Side-chain substitutions in a minibinder designed against a TolC family protein

The target is a TolC family protein from Bacteroidota.

Target sequence: MKKIEVNIQSEINFKQSVLKAVGEASDALVQIQKLEEQQKIAEGLIVKSNETVKKADILFKYNSTTYVEVILVQTNKLQSELDLASLKTQRLNAITSVYRAVGGGWQ

Starting minibinder sequence: MKDDERTIAQKKLEKAHQKFFDLPDKRLKSLKSGGHDGDPDDTVAESLKAQKPWQKAQKVYNAALAA

Co-folded model of the target and the binder:
Amino acid sequence: MKKIEVNIQSEINFKQSVLKAVGEASDALVQIQKLEEQQKIAEGLIVKSNETVKKADILFKYNSTTYVEVILVQTNKLQSELDLASLKTQRLNAITSVYRAVGGGWQ
Amino acid sequence: MKDDERTIAQKKLEKAHQKFFDLPDKRLKSLKSGGHDGDPDDTVAESLKAQKPWQKAQKVYNAALAA
């Protein structure tokens, strides 16, 4: 009776481990897709901020603003670039999580 | 719900970003149409006023992204 119970429990534990690995991989793949969409939006914001830096430089050249405005626009652009870098890092982490879920569960 | 929060935060960020980064474009178009130059200090003050909602939206979005 104890040997049969151990075999049944081992089979249950294996099936639970496979279901956990499949769930973790599925969650990571969904996260990758969402991060890719967010990265596209962030890239569009950076394109617009680059255009704005150029317009701020023109306004400064015509004495229609101060250099403080140029620095302000450039600083805000840099913040947007840092957010894109964070999104790229999170996407790589999610990809690593897929490998962990499908590869790490075998060990 | 987590996805809805990220999407809502990103849309608010895009809107605030647009308001802040459109100011130089609006001023340049006014200059080309023969409008008067504003006082540069008032121009900076207007941009600083628009920066705060953008920075707040950025913080909310970064928090939603990290969650």
């Amino acid at each position: 009776m104890k040997k049969i119970e151990v075999n049944i429990q081992s089979e249950i534990n294996f099936k639970q481990s496979v279901l956990k690995a499949v769930g973790e991989a599925s969650d990571a793949l969904v996260q990758i897709q969402k991060l890719e969409e967010q990265q596209k939006i962030a890239e569009g914001l950076i394109v617009k901020s680059n255009e704005t830096v150029k317009k701020a430089d023109i306004l400064f050249k015509y004495n229609s603003t101060t250099y403080v405005e140029v620095i302000l626009v450039q600083t805000n652009k840099l913040q947007s670039e840092l957010d894109l870098a964070s999104l790229k890092t999170q996407r790589l982490n999610a990809i690593t999580s897929v490998y962990r879920a499908v590869g790490g569960g075998w060990q | 719900m987590k996805d809805d929060e990220r999407t809502i935060a990103q849309k608010k960020l895009e809107k605030a970003h647009q308001k802040f980064f459109d100011l130089p474009d609006k001023r340049l178009k006014s200059l080309k149409s023969g409008g008067h130059d504003g006082d540069p200090d008032d121009t900076v003050a207007e941009s600083l006023k628009a920066q705060k909602p953008w920075q707040k939206a950025q913080k909310v979005y970064n928090a939603a992204l990290a969650a």

All structures and binding outcomes described here are computational predictions, and none has been measured.

The first trial introduces D41G into the starting design and is predicted to leave binding essentially unchanged. D41, in the binder's second helix, only grazes target T66, so it probably has little to lose, although the variant's pose is too uncertain to confirm this. The starting design remains the template, meaning the best design so far, on which each new mutation is made.

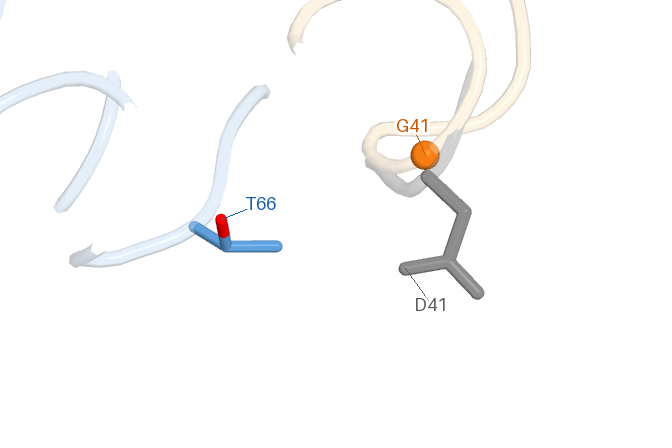
D41G beside target T66, with the old side chain in gray, the new one in orange and the target in blue. The close-ups each come from a single predicted structure, whose polar contacts are dashed; the text goes by what most predictions agree on, which may be fewer bonds.

Trial 2 makes D3E, and the calculation shows no preference. Near the start of the binder's first helix, D3 packs against target K34 and forms a salt bridge with it. Glutamate keeps the negative charge on a longer side chain, but the variant cannot be placed reliably enough to tell whether the bridge survives. The template keeps D3.

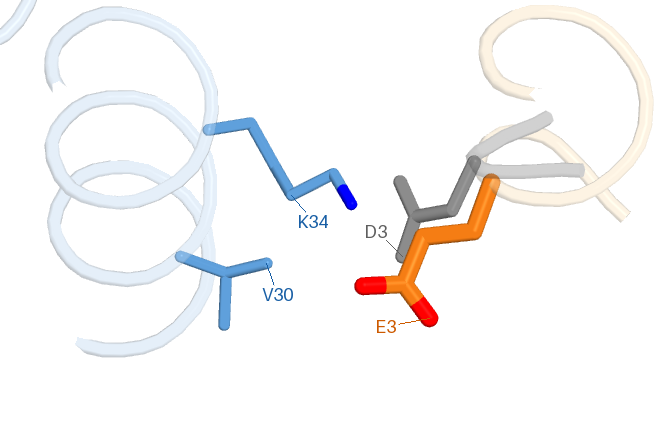
D3E with target V30 and K34.

In trial 3, Y61H has no appreciable effect on predicted binding. Y61, late in the second helix, brushes target Q38 and L87, whereas histidine brushes only Q38. Elsewhere, binder Q10 gains a hydrogen bond to target Q38, and binder E14 shifts from target L45 to I41. These small exchanges appear to balance, and the mutation is not kept.

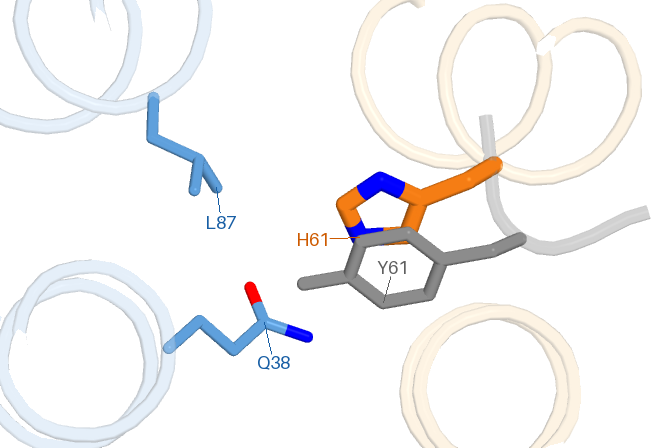
Y61H with target Q38 and L87.

Trial 4 tests L13Y, which is predicted to strengthen binding. L13, in the first helix, has no persistent contact with the target. Tyrosine packs against target L45 and hydrogen-bonds to target D83, suggesting that a ring tipped with a hydroxyl suits a site offering both a hydrophobic surface and a carboxylate. Binder H17 and F21 also pick up target K48, while binder E14 moves from target L45 to I41 and binder Q10 lets go of target Q38. The variant becomes the template.

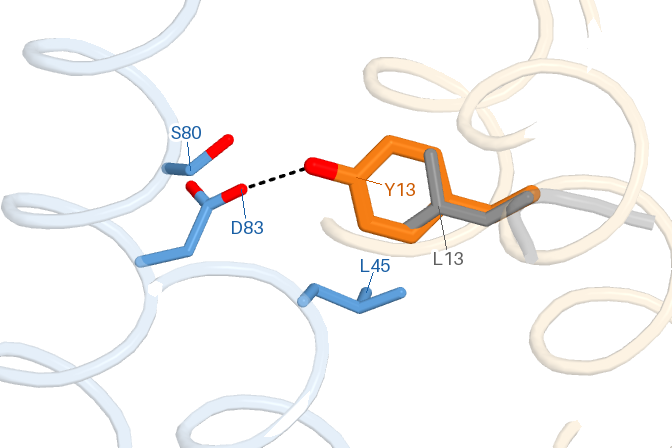
L13Y with target L45, S80 and D83.

With L48M, in trial 5, predicted binding stays about the same. Binder L48 packs from the second helix against target L72, which methionine only skims. Both side chains are hydrophobic, and the looser contact seems to cost little. Leucine is retained.

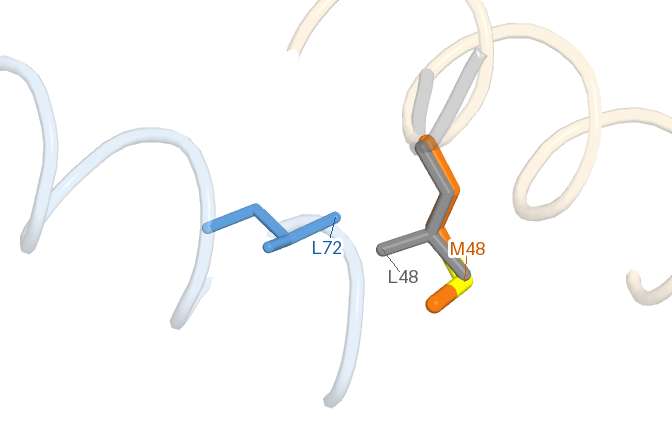
L48M with target L72.

Trial 6 introduces Q51F, and the calculation strongly disfavors it. One turn further along the second helix, Q51 rests against target L72 and hydrogen-bonds to target N76. The variant has no dependable pose, so any explanation is an inference, but a phenyl ring cannot replace the amide's hydrogen bond and may be too bulky for the space. The template is unchanged.

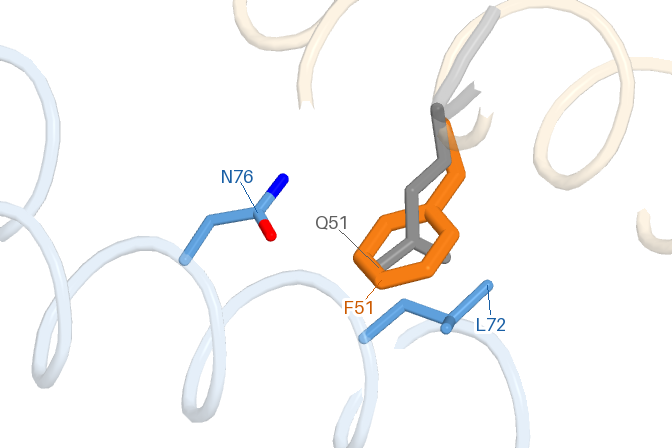
Q51F with target L72 and N76.

The mutation in trial 7, Q10K, is predicted to weaken binding. Glutamine and lysine both pack from the first helix against target I41, so the differences lie elsewhere. Binder R6 comes close to the like-charged target K34, binder Y13 loses its hydrogen bond to target D83, and binder F21 leaves target K48. The added positive charge may unsettle this helix against a lysine-bearing surface. Q10 stays.

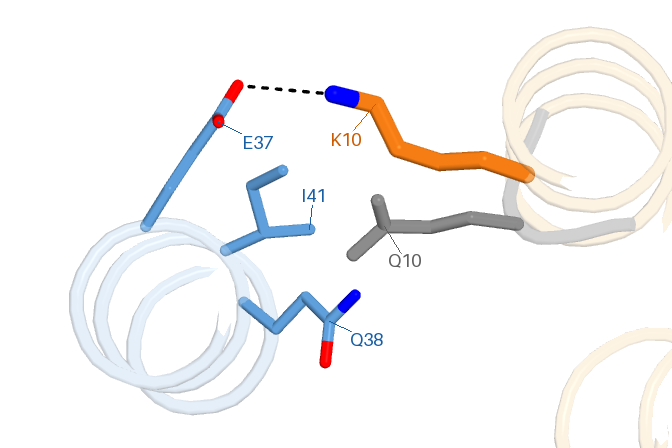
Q10K with target E37, Q38 and I41.

In trial 8, F21L is disfavored by the calculation. F21 projects from the first helix across target K48, S49, T52, V73 and N76, with a backbone-mediated hydrogen bond to T52. Leucine preserves that bond and the packing on K48, S49 and T52, but no longer reaches V73 or N76. Hydrogen bonds from binder T43 to the target S64 backbone and from binder N62 to target D83 also disappear. The ring's reach across two helical stretches of the target seems to matter, and F21 is retained.

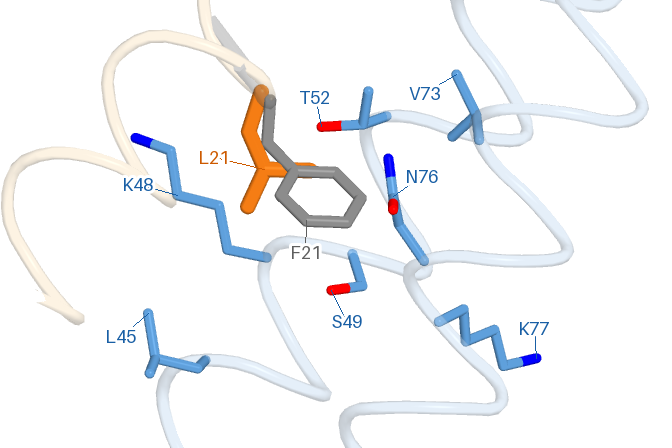
F21L with target L45, K48, S49, T52, V73, N76 and K77.

Trial 9 makes F20N, which is predicted to weaken binding greatly. In the template, binder F20 lies against target L72, V73 and N76, a largely hydrophobic patch. The variant yields no trustworthy pose, but a small polar amide would be expected to cover this surface poorly. The mutation is discarded.

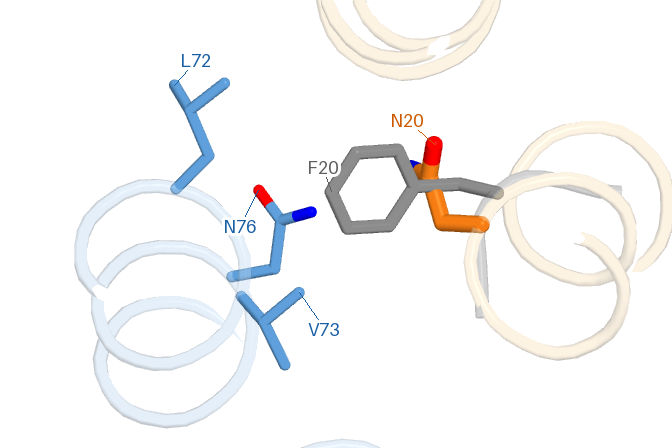
F20N with target L72, V73 and N76.

F20V, in trial 10, is also strongly disfavored, and its pose is again unresolved. Valine is hydrophobic, so polarity alone cannot account for both results at this position. Each replacement is much smaller than phenylalanine and less suited to a helix, which suggests that the patch around target L72 and V73 needs a large side chain on a stable backbone. The template keeps F20.

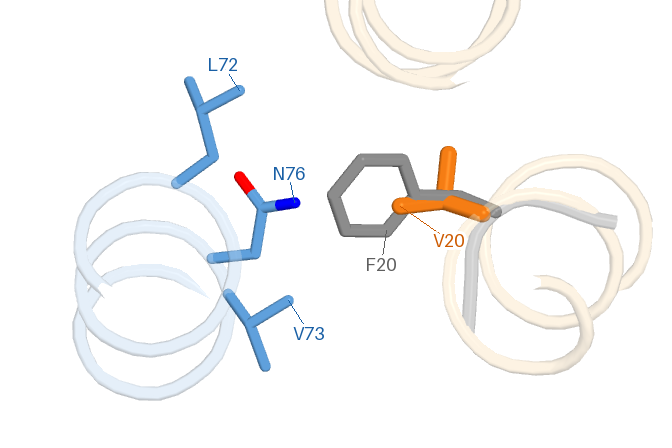
F20V with target L72, V73 and N76.

Trial 11 tests D3A and leaves predicted binding about where it was. Alanine gives up both the packing and the salt bridge with target K34, and binder H17 loses contact with target K48. Together with D3E, this implies that the ion pair contributes little, perhaps because it lies at the edge of the interface, where water competes for charged groups. D3 remains in the template.

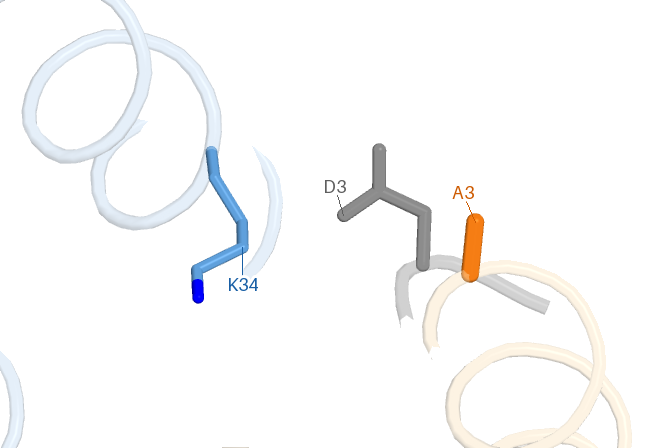
D3A with target K34.

In trial 12, W54H is neither favored nor disfavored. W54, in the second helix, packs against target N76 and Q79, while the smaller histidine reaches only N76. Binder Q10 regains target Q38 and binder L65 acquires a backbone-mediated hydrogen bond with target Q90, but binder E14, H17 and T43 each give up a contact. This polar site apparently tolerates a smaller ring, though the mutation is not carried forward.

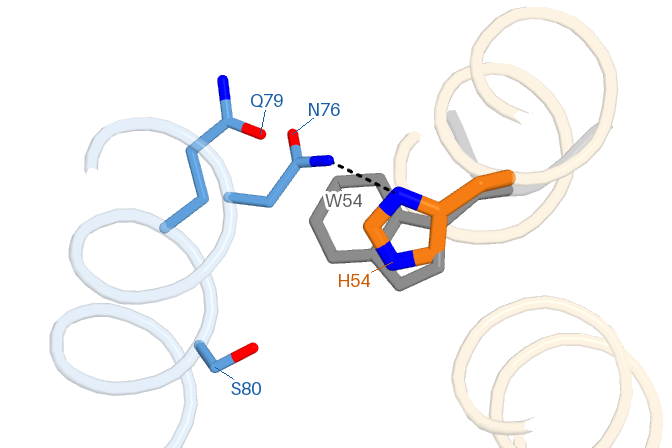
W54H with target N76, Q79 and S80.

Trial 13 introduces F21P, and a large weakening of binding is predicted. No reliable pose emerges. Proline lacks the ring that extends from target S49 and T52 to V73 and N76, and having no backbone NH, it is also likely to distort the binder's first helix. That could explain why it fares worse than leucine. F21 stays in place.

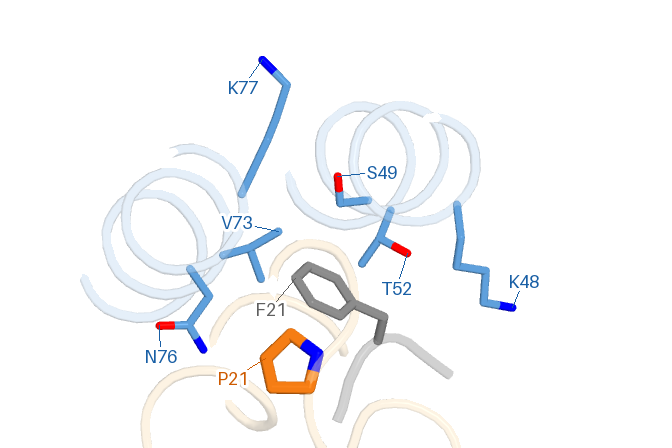
F21P, overlaid on the template's pose, with target K48, S49, T52, V73, N76 and K77.

Trial 14 makes T43F, which is predicted to strengthen binding greatly. T43, early in the second helix, hydrogen-bonds to the backbone of S64 in a target loop. Phenylalanine instead packs against target L59, T65 and E69. Binder R27 meanwhile exchanges its salt bridge with target E69 for hydrogen bonds to the backbone and side chain of S64. The ring plausibly fills space that threonine leaves open, while arginine takes over the polar contact with the loop. This variant, carrying L13Y + T43F, becomes the template.

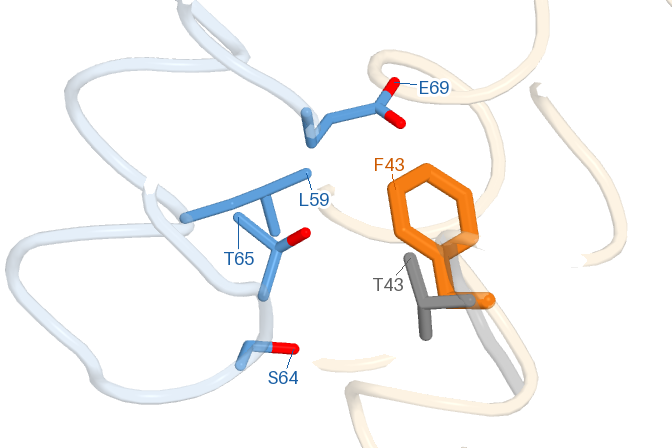
T43F with target L59, S64, T65 and E69.

In trial 15, P40T is predicted to weaken binding. Proline and threonine both pack against target S64 and T65, but the variant loses the hydrogen bond from binder R27 to the S64 side chain. Proline's rigidity near the start of the second helix may help hold the binder in register with the target loop. P40 is retained.

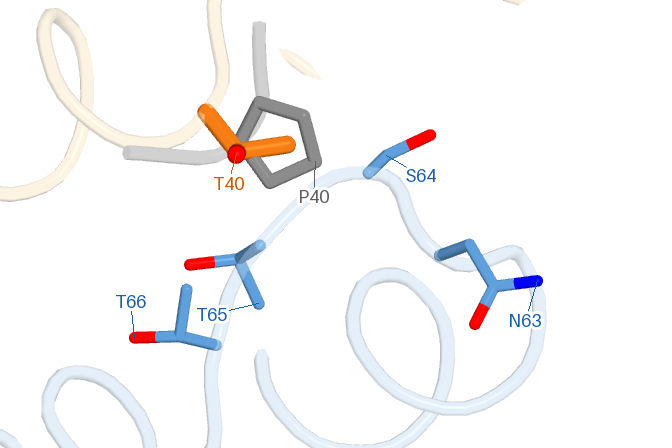
P40T with target N63, S64, T65 and T66.

Trial 16 repeats Y61H on the current template, where the calculation disfavors it. Either ring makes only glancing contact with target Q38, and the distant hydrogen bond between binder R27 and the side chain of target S64 is lost. The local contacts do not explain the result, but the contrast with trial 3 shows that a mutation's predicted effect can depend on its background. The template keeps Y61.

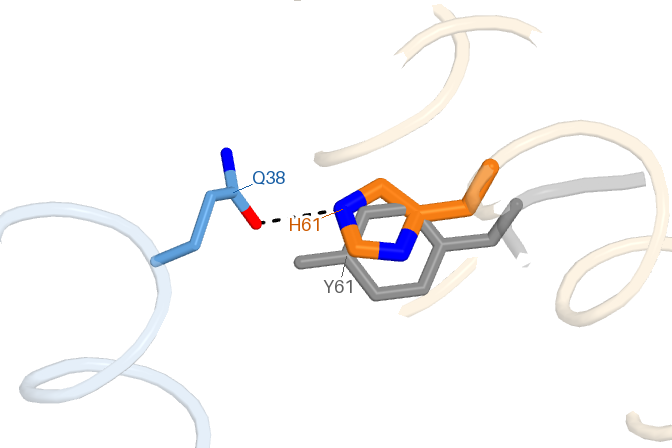
Y61H with target Q38.

Trial 17 tests Q58T, and the calculation favors it. From the second helix, binder Q58 hydrogen-bonds to the backbone of target Q79 and to target D83, against which it also packs. Threonine simply packs against Q79. Binder Y13 now packs against target D83, while binder Q10 and E14 recover their packing on target Q38 and L45. The shorter side chain may give the tyrosine room and let the first helix settle closer, outweighing the lost hydrogen bonds. The mutation is kept.

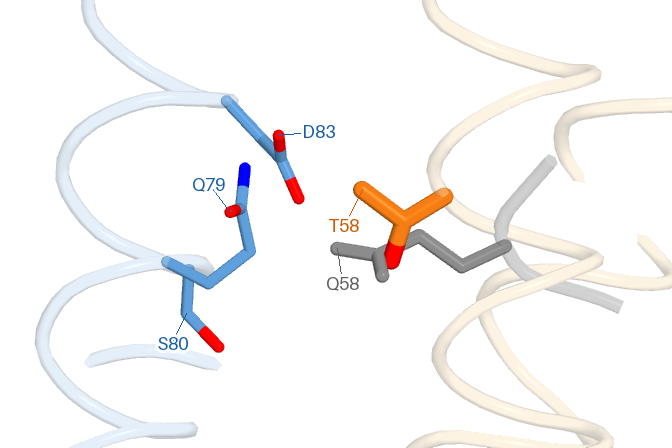
Q58T with target Q79, S80 and D83.

The best design overall is therefore L13Y + T43F + Q58T. It is predicted to bind much more strongly than the starting design, and its interface is modelled with confidence.

Final minibinder sequence: MKDDERTIAQKKYEKAHQKFFDLPDKRLKSLKSGGHDGDPDDFVAESLKAQKPWQKATKVYNAALAA

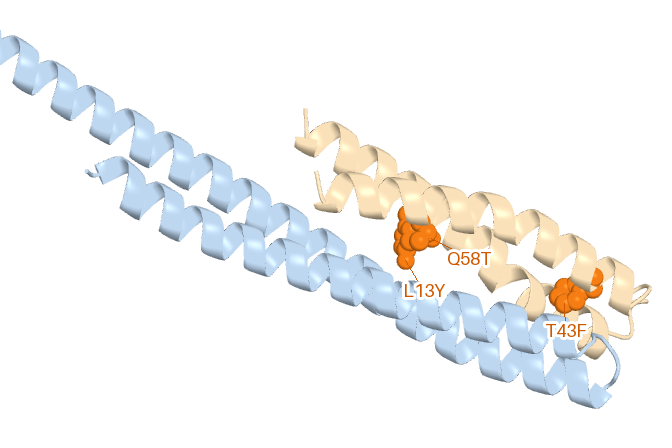
The final complex, with the target in pale blue, the binder in pale orange and the side chains that differ from the start as orange spheres.

Taken together, the predictions favor a binder that lays aromatic side chains along the target's helices and the adjoining loop. Binder F20 covers target L72, V73 and N76, and binder F21 spans from target S49 and T52 to V73 and N76. Phenylalanine at binder position 43 fits against target L59, T65 and E69, while tyrosine at binder position 13 combines packing on target L45 with a hydrogen bond to D83. Around these rings, the calculation prefers glutamine at binder position 51, facing target N76, a compact threonine at position 58, and proline at position 40, beside the target loop where binder R27 bonds to S64.

The changes to avoid are smaller or helix-breaking residues at binder positions 20 and 21, a bulky nonpolar ring at 51, lysine at 10, threonine at 40 and, once F43 is present, histidine at 61. Binder positions 3, 41, 48 and 54 tolerate the substitutions tried, with no predicted gain.